Minibinder substitutions against a Lewinellaceae ABC transporter ATPase

The target is an ABC transporter ATPase from Lewinellaceae, possibly a single domain of it.

Target sequence: MSSSLNQLVSESRIWIYGAERALTSEETTYIKTKLQEFVSNWVSHRRELKAAADILHNRFIVIAVDETQAEASGCSIDGSVHFLQGLGAEMGIDFFNRMRFSYRDAQGDIHTVSREEFKELYRSGKLENDSIVFDPLVKELGELRQIFERPLEDSWHSRMV

Starting binder sequence: MRRRRRRRRRLLESLLRLLISQLRIIAYMRRSGGESEAQRRRNREILEQIIEMLEEAIEELRR

Folding the sequences together gives this model.
């Protein structure tokens, strides 16, 4: 039985790490298995963290902690980065470039592009003020549920075009 | 004019949070000693993008 983000309260602290491309179903399944293993052993000051993780849209790793019982320490966060660094190296995936931007096209398909490409999409009209973009900087699980996807004009992404 | 300045400031604050988040990740990688040659090159390119975006943010505040 795998952990689920649905089991944690809305105030749970989160971190989102986006892959540079869409991942295959096989890659996604493997990542979910490894995330479950990681969170089941994840600790802060020798106490287990009440945590969950998932991968959304075959692209976005989400790690969440309900900090009401034990708070994630700097060492705990370092451990999660180290884990993802190793996983990424194993799979040939870069989870750590936040200077790439993800959006939905007119068909609803998700794309991840460089800032230069993002600006050109806007200049040409392929990306519009009401186009949906993904915000990896949401801080709490409740925000993930409500504003992870939002119009470009309502997001910090409007500064990138 | 005040609404535009507040909106601009909030958007710039979000931009700075993004850039700080990226810098923190790079710092973690360097502290761990886990940077490959390819990752060092990629991180250098990202740092150059961060500098450019910060310069743009500063220029935006001067308008």
């Amino acid at each position: 039985m795998s952990s689920s983000l649905n089991q944690l309260v809305s105030e749970s602290r989160i971190w989102i790490y986006g892959a540079e491309r869409a991942l295959t179903s096989e890659e996604t399944t493997y990542i979910k298995t490894k995330l479950q293993e990681f969170v089941s052993n994840w600790v802060s000051h020798r106490r287990e963290l009440k945590a969950a993780a998932d991968i959304l849209h075959n692209r976005f790793i989400v790690i969440a902690v309900d900090e009401t019982q034990a708070e994630a320490s700097g060492c705990s966060i370092d451990g999660s980065v180290h884990f993802l660094q190793g996983l990424g190296a194993e799979m040939g995936i870069d989870f750590f470039n936040r200077m790439r931007f993800s959006y939905r096209d007119a068909q609803g398909d998700i794309h991840t592009v460089s800032r230069e490409e993002f600006k050109e999409l806007y200049r040409s009209g392929k990306l519009e003020n009401d186009s949906i973009v993904f915000d990896p900087l949401v801080k709490e699980l409740g925000e993930l549920r409500q504003i992870f996807e939002r119009p470009l004009e309502d997001s910090w992404h409007s500064r990138m075009v | 004019m005040r609404r535009r300045r507040r909106r601009r400031r909030r958007l710039l604050e979000s931009l700075l949070r993004l850039l700080i988040s990226q810098l923190r990740i790079i710092a973690y990688m360097r502290r761990s000693g886990g940077e490959s040659e390819a990752q060092r090159r990629r991180n250098r390119e990202i740092l150059e993008q961060i500098i450019e975006m910060l310069e743009e943010a500063i220029e935006e505040l001067r308008r």

Nothing here is measured: every structure and every effect on binding is a computed prediction.

1. Does changing binder arginine 4 to glutamate leave binding unchanged? Yes, predicted binding is about the same. Neither side chain, early in the first helix, makes a lasting contact with the target. The starting design remains the parent sequence, on which the next mutant is built.

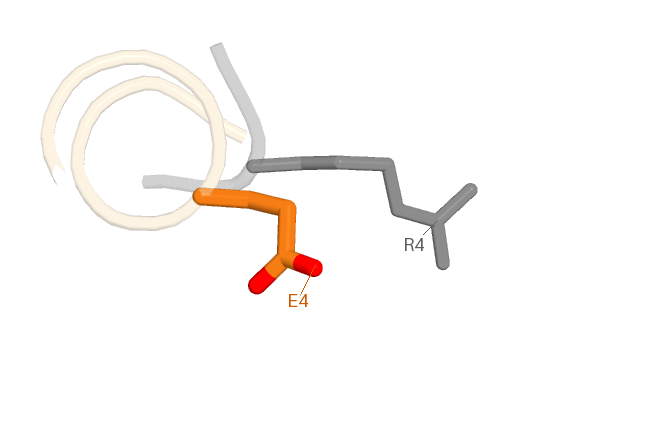
Arginine 4 to glutamate, with the old side chain gray and the new one orange; target residues, blue in close-ups, are too distant to appear. Throughout, dashed lines are the polar contacts of just the one model drawn; only those that persist from model to model count as bonds in the text.

2. What consequence do arginine 24 to histidine, glycine 34 to isoleucine and arginine 42 to isoleucine have for binding? Predicted binding becomes weaker. His24 in the first helix meets target Ile77, and Ile34 in the loop rests against target Gln85, which binder Met29 leaves. In the second helix, Ile42 gives up a salt bridge to target Asp94 and gains nothing. Losing a polar side chain there may be the cost, though this mutant does not isolate it. The parent sequence stays.

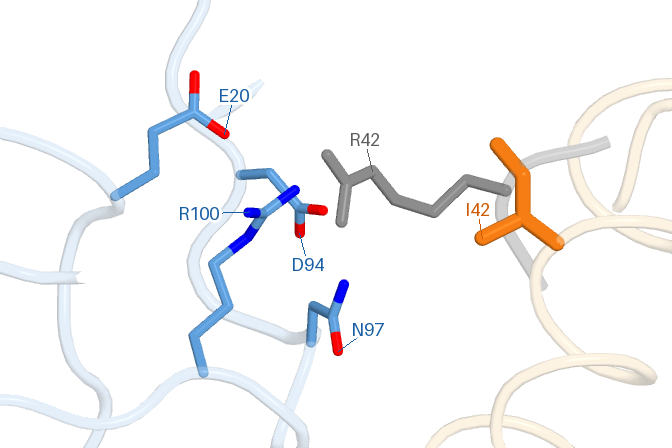
Arginine 42 to isoleucine, with target Glu20, Asp94, Asn97 and Arg100.

3. Do leucine 11 to tyrosine, serine 14 to alanine and arginine 42 to glutamate sacrifice binding strength? No, predicted strength improves. In the first helix, the larger Tyr11 keeps target Trp156 and Arg159 and also reaches Met160, while Ala14 lies against Trp156 as serine does. Glu42 sits near the like-charged target Asp94, but gains a hydrogen bond to Asn97 and a salt bridge with Arg100. Broader packing and new polar partners may both contribute. All three substitutions enter the parent sequence.

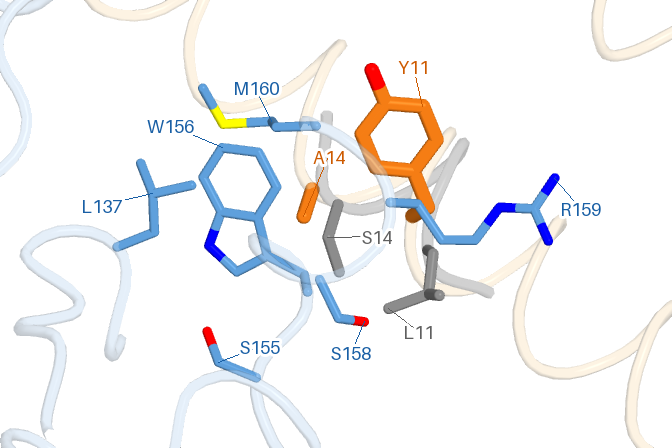
Leucine 11 to tyrosine and serine 14 to alanine, with target residues including Trp156, Arg159 and Met160.

4. How, does methionine 29 to leucine change binding? It boosts predicted binding. Late in the first helix, this position trades contact with target Phe96 for Gln85, and binder Met53 regains target Met160. The branched, less flexible leucine may fit this spot better. Leu29 is carried forward.

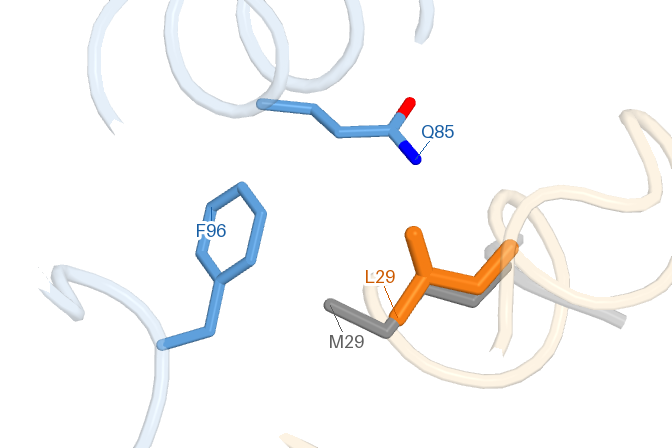
Methionine 29 to leucine, with target Gln85 and Phe96.

5. Are arginine 10 to lysine, glutamate 56 to lysine and glutamate 60 to isoleucine likely to harm binding? Yes, the predicted harm is large. Lys10 loses a hydrogen bond to the backbone of target Asp154. In the second helix, Lys56 loses a glancing contact with target Arg115, and Ile60 cannot keep the salt bridge to Arg159. Binder Leu18 and Ser21 also lose contacts with target Arg98. Removing acids that face arginines plausibly contributes, and the mutant is dropped.

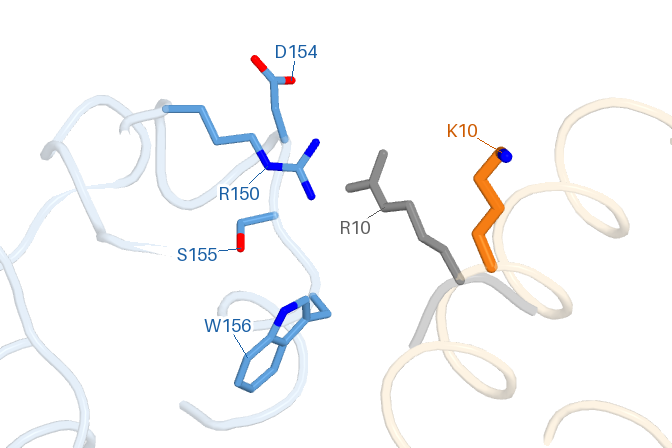
Arginine 10 to lysine, with target Arg150, Asp154, Ser155 and Trp156.

6. Does glutamine 49 to aspartate leave binding unchanged? Yes, essentially so in the prediction. Asp49, in the second helix, still lies against target Met99 and adds a salt bridge with Arg115. The cost of drawing water away from the charges may offset their attraction. The parent sequence keeps Gln49.

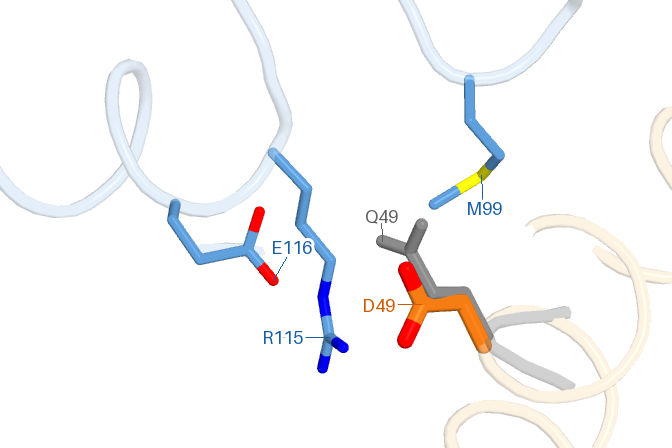
Glutamine 49 to aspartate, with target Met99, Arg115 and Glu116.

7. What consequence do arginine 10 to valine, serine 21 to glutamate and glutamine 22 to tyrosine have for binding? Modelled binding becomes weaker. Midway along the first helix, Glu21 replaces a hydrogen bond to target Arg98 with a salt bridge. However, Tyr22 loses glutamine's hydrogen bonds to the target backbone at Phe96 and Arg98, and Val10 loses the one at Asp154. These geometrically demanding bonds may be worth more than the new charge pair. None of the substitutions is kept.

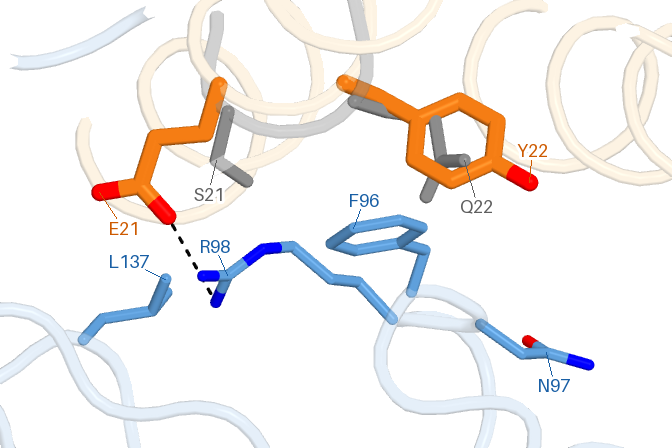
Glutamine 22 to tyrosine and serine 21 to glutamate, with target Phe96, Asn97, Arg98 and Leu137.

8. Do arginine 7 to glycine, tyrosine 11 to glutamine and glutamine 49 to asparagine sacrifice binding strength? Yes, predicted strength falls sharply. Gln11 touches target Trp156 and hydrogen-bonds to Arg159, but lacks the ring's packing against Arg159 and Met160. Gly7 removes only a marginal contact, yet may loosen the helix. Asn49 keeps target Met99 and adds a hydrogen bond to Arg115, making it a less obvious cause. The parent sequence stands.

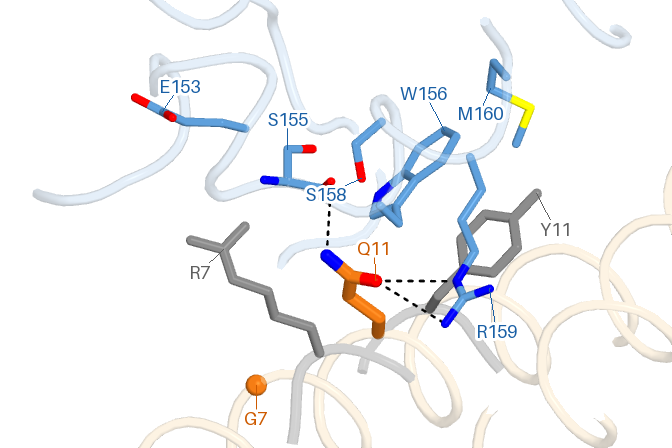
Tyrosine 11 to glutamine and arginine 7 to glycine, with target residues including Trp156, Arg159 and Met160.

9. How do arginine 10 to tryptophan, arginine 24 to alanine and glutamate 60 to aspartate change binding? They leave computed binding about as it is. Trp10 exchanges a backbone hydrogen bond for packing along target Asp154, Ser155 and Trp156. Ala24 no longer reaches target Ile77, while Asp60 preserves the salt bridge to Arg159. The gains and losses may be small or may cancel, and the mutant is not adopted.

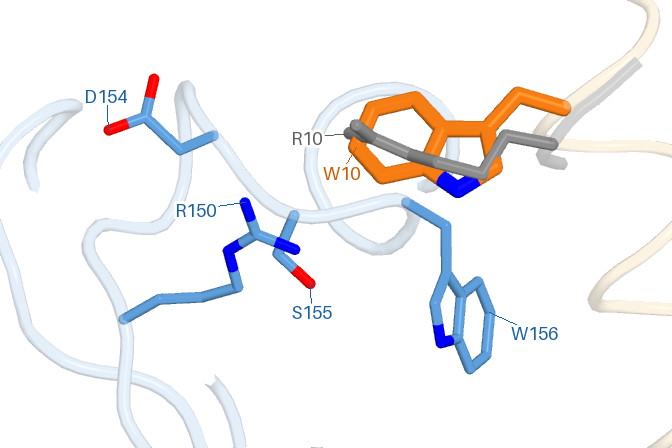
Arginine 10 to tryptophan, with target Arg150, Asp154, Ser155 and Trp156.

10. Are arginine 8 to glutamine, glycine 34 to isoleucine and isoleucine 50 to phenylalanine likely to harm binding? No, they are predicted to be beneficial. Gln8 replaces a like-charge encounter with target Arg159 by a hydrogen bond. Ile34 retains the loop's backbone hydrogen bond to target Gln85 and adds side-chain packing. Phe50, in the second helix, covers target Arg98 as well as Met99. Each could help, and all three join the parent sequence.

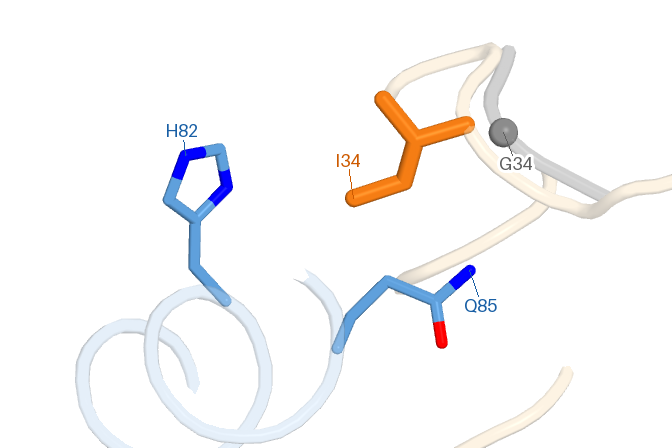
Glycine 34 to isoleucine, with target His82 and Gln85.

11. Do tyrosine 28 to histidine, serine 32 to histidine and alanine 38 to arginine leave binding unchanged? Yes, predicted binding hardly moves. Like tyrosine, His28 lies against target Asp78, Val81 and His82 and hydrogen-bonds to the last. His32 newly reaches target His82, and Arg38 forms a salt bridge with target Glu20. Binder Glu42 loses its hydrogen bond to target Asn97, perhaps offsetting these gains. The parent sequence is retained.

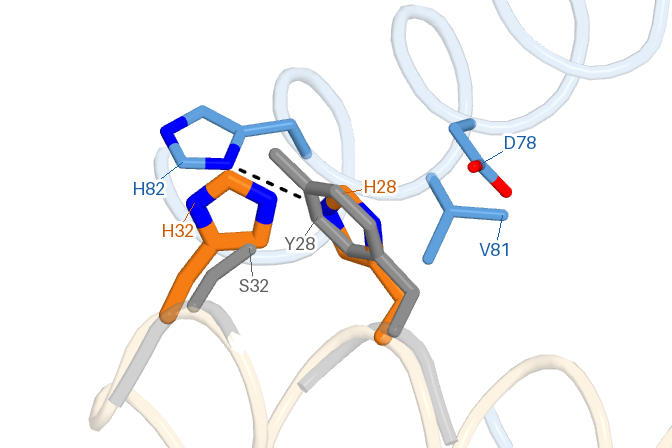
Tyrosine 28 to histidine and serine 32 to histidine, with target Asp78, Val81 and His82.

12. What consequence do tyrosine 11 to arginine, arginine 17 to proline and glutamine 49 to glycine have for binding? Predicted binding becomes far weaker. Arg11 abandons the target's Trp156 patch and brings positive charge near Arg115 and Lys119. Pro17 loses a hydrogen bond to the backbone of target Leu137, and Gly49 loses target Met99. Proline and glycine also tend to destabilize helices, so the damage may have several sources. The mutant is discarded.

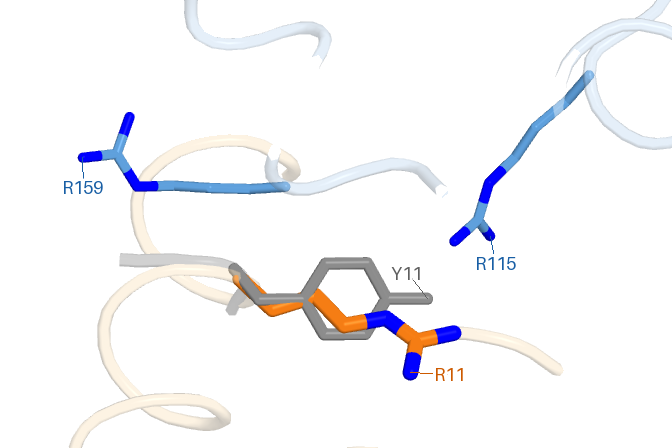
Tyrosine 11 to arginine, with the old binder laid onto the new pose beside target Arg115 and Arg159.

13. Does arginine 24 to histidine sacrifice binding strength? No, predicted strength is preserved. Arg24 has no stable partner in this parent sequence, whereas His24 touches target Ile77 and hydrogen-bonds to Asp78. The contacts do not explain the lack of gain. With histidine tolerated here and Ile34 part of an improved design, Ile42 becomes the likeliest liability in mutant 2, although the backgrounds differ. Arg24 stays.

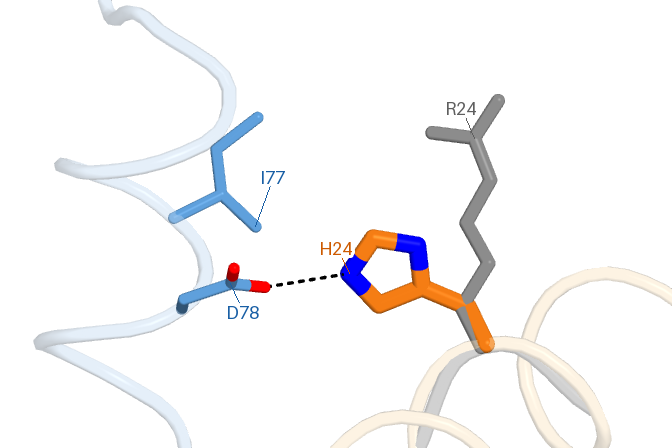
Arginine 24 to histidine, with target Ile77 and Asp78.

14. How, briefly, does arginine 7 to glutamate change binding? It leaves modelled binding about as it is. Either side chain only grazes target Arg159, probably too lightly for its charge to matter. The parent sequence keeps Arg7.

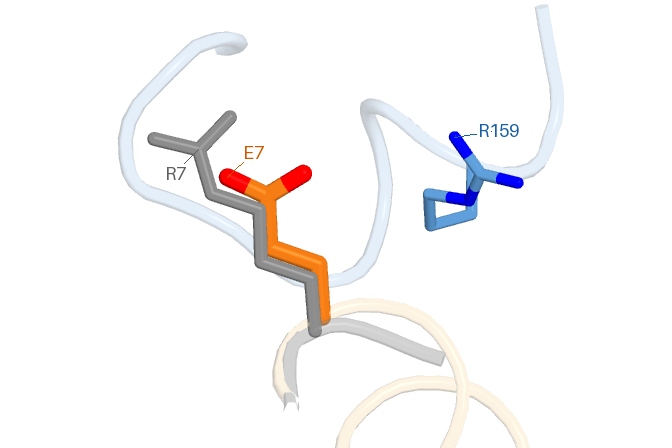
Arginine 7 to glutamate, with target Arg159.

15. Is arginine 4 to glutamate likely to harm binding in the current parent sequence? No, it is predicted to be neutral. Arg4 now lies near target Arg159, and Glu4 turns that like-charge pairing into a salt bridge. As in mutant 1, little follows, perhaps because helix ends tend to be mobile and exposed to water. The substitution is not kept.

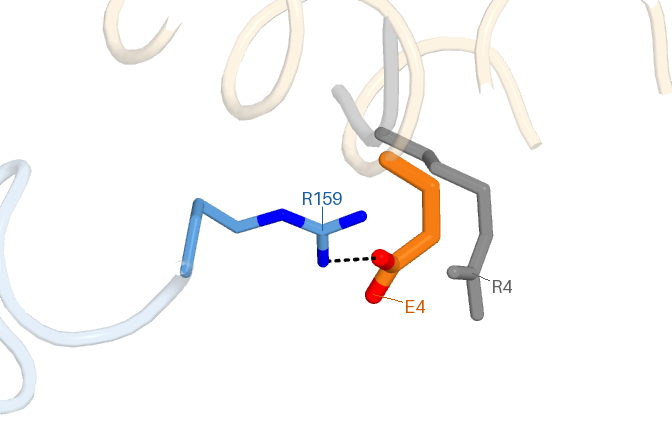
Arginine 4 to glutamate, with target Arg159.

16. Do leucine 23 to arginine, tyrosine 28 to histidine and serine 32 to histidine leave binding unchanged? Yes, computed binding is much the same. Neither residue at position 23 engages the target. His28 again preserves tyrosine's contacts, and His32 again reaches target His82 without evident benefit. The parent sequence stays.

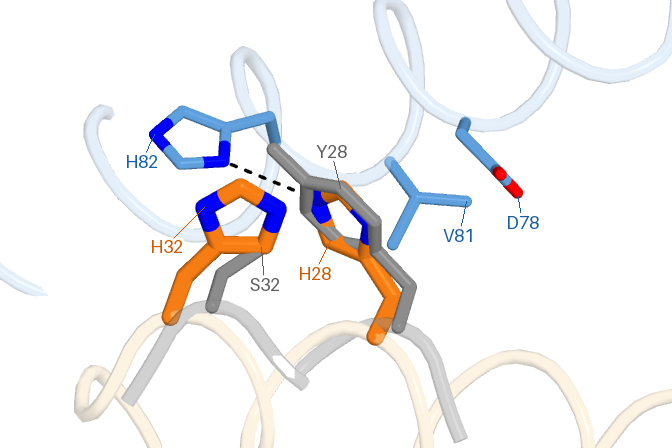
Tyrosine 28 to histidine and serine 32 to histidine, beside target Asp78, Val81 and His82.

The best design is mutant 10, which carries Gln8, Tyr11, Ala14, Leu29, Ile34, Glu42 and Phe50. It is predicted to bind far better than the starting design, with a confidently modelled interface.

Final binder sequence: MRRRRRRQRRYLEALLRLLISQLRIIAYLRRSGIESEAQRRENREILEQFIEMLEEAIEELRR

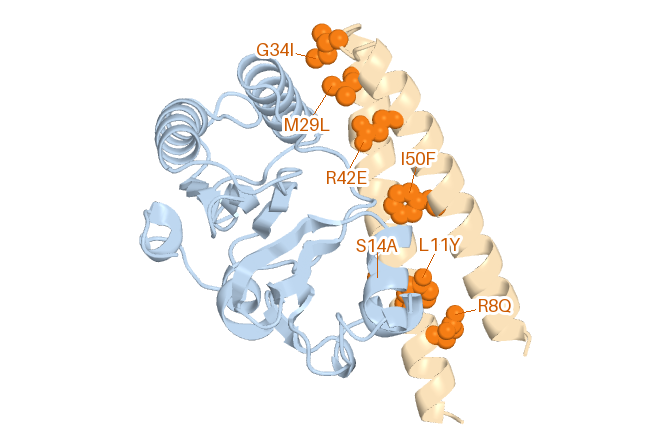
The final complex, with the target pale blue, the binder pale orange and the side chains that differ from the start as orange spheres.

The predictions favor a binder that covers the target's nonpolar patches. An aromatic residue at binder position 11 spans target Trp156, Arg159 and Met160, with binder Ala14 and Leu18 also against Trp156. Hydrophobic side chains at binder positions 46, 50 and 53 gather around target Met99. Binder Leu29 and Ile34 meet target Gln85, and Leu29 is the only retained substitution shown to help alone. At binder position 28, either a tyrosine or a histidine ring appears to suit target His82.

Among polar residues, the predictions favor binder Gln22 and Arg17 bonding to the target backbone, a neutral Gln8 beside target Arg159, a polar side chain at position 42, and acids at positions 56 and 60. These preferences are inferred from combined substitutions. Extra salt bridges from binder position 4 or 49 bring no clear predicted gain. The changes to avoid are those seen in the weakest predicted binders: replacing the ring at position 11 with glutamine or arginine, putting glycine or proline inside the helices, and stripping acids from the end of the second helix.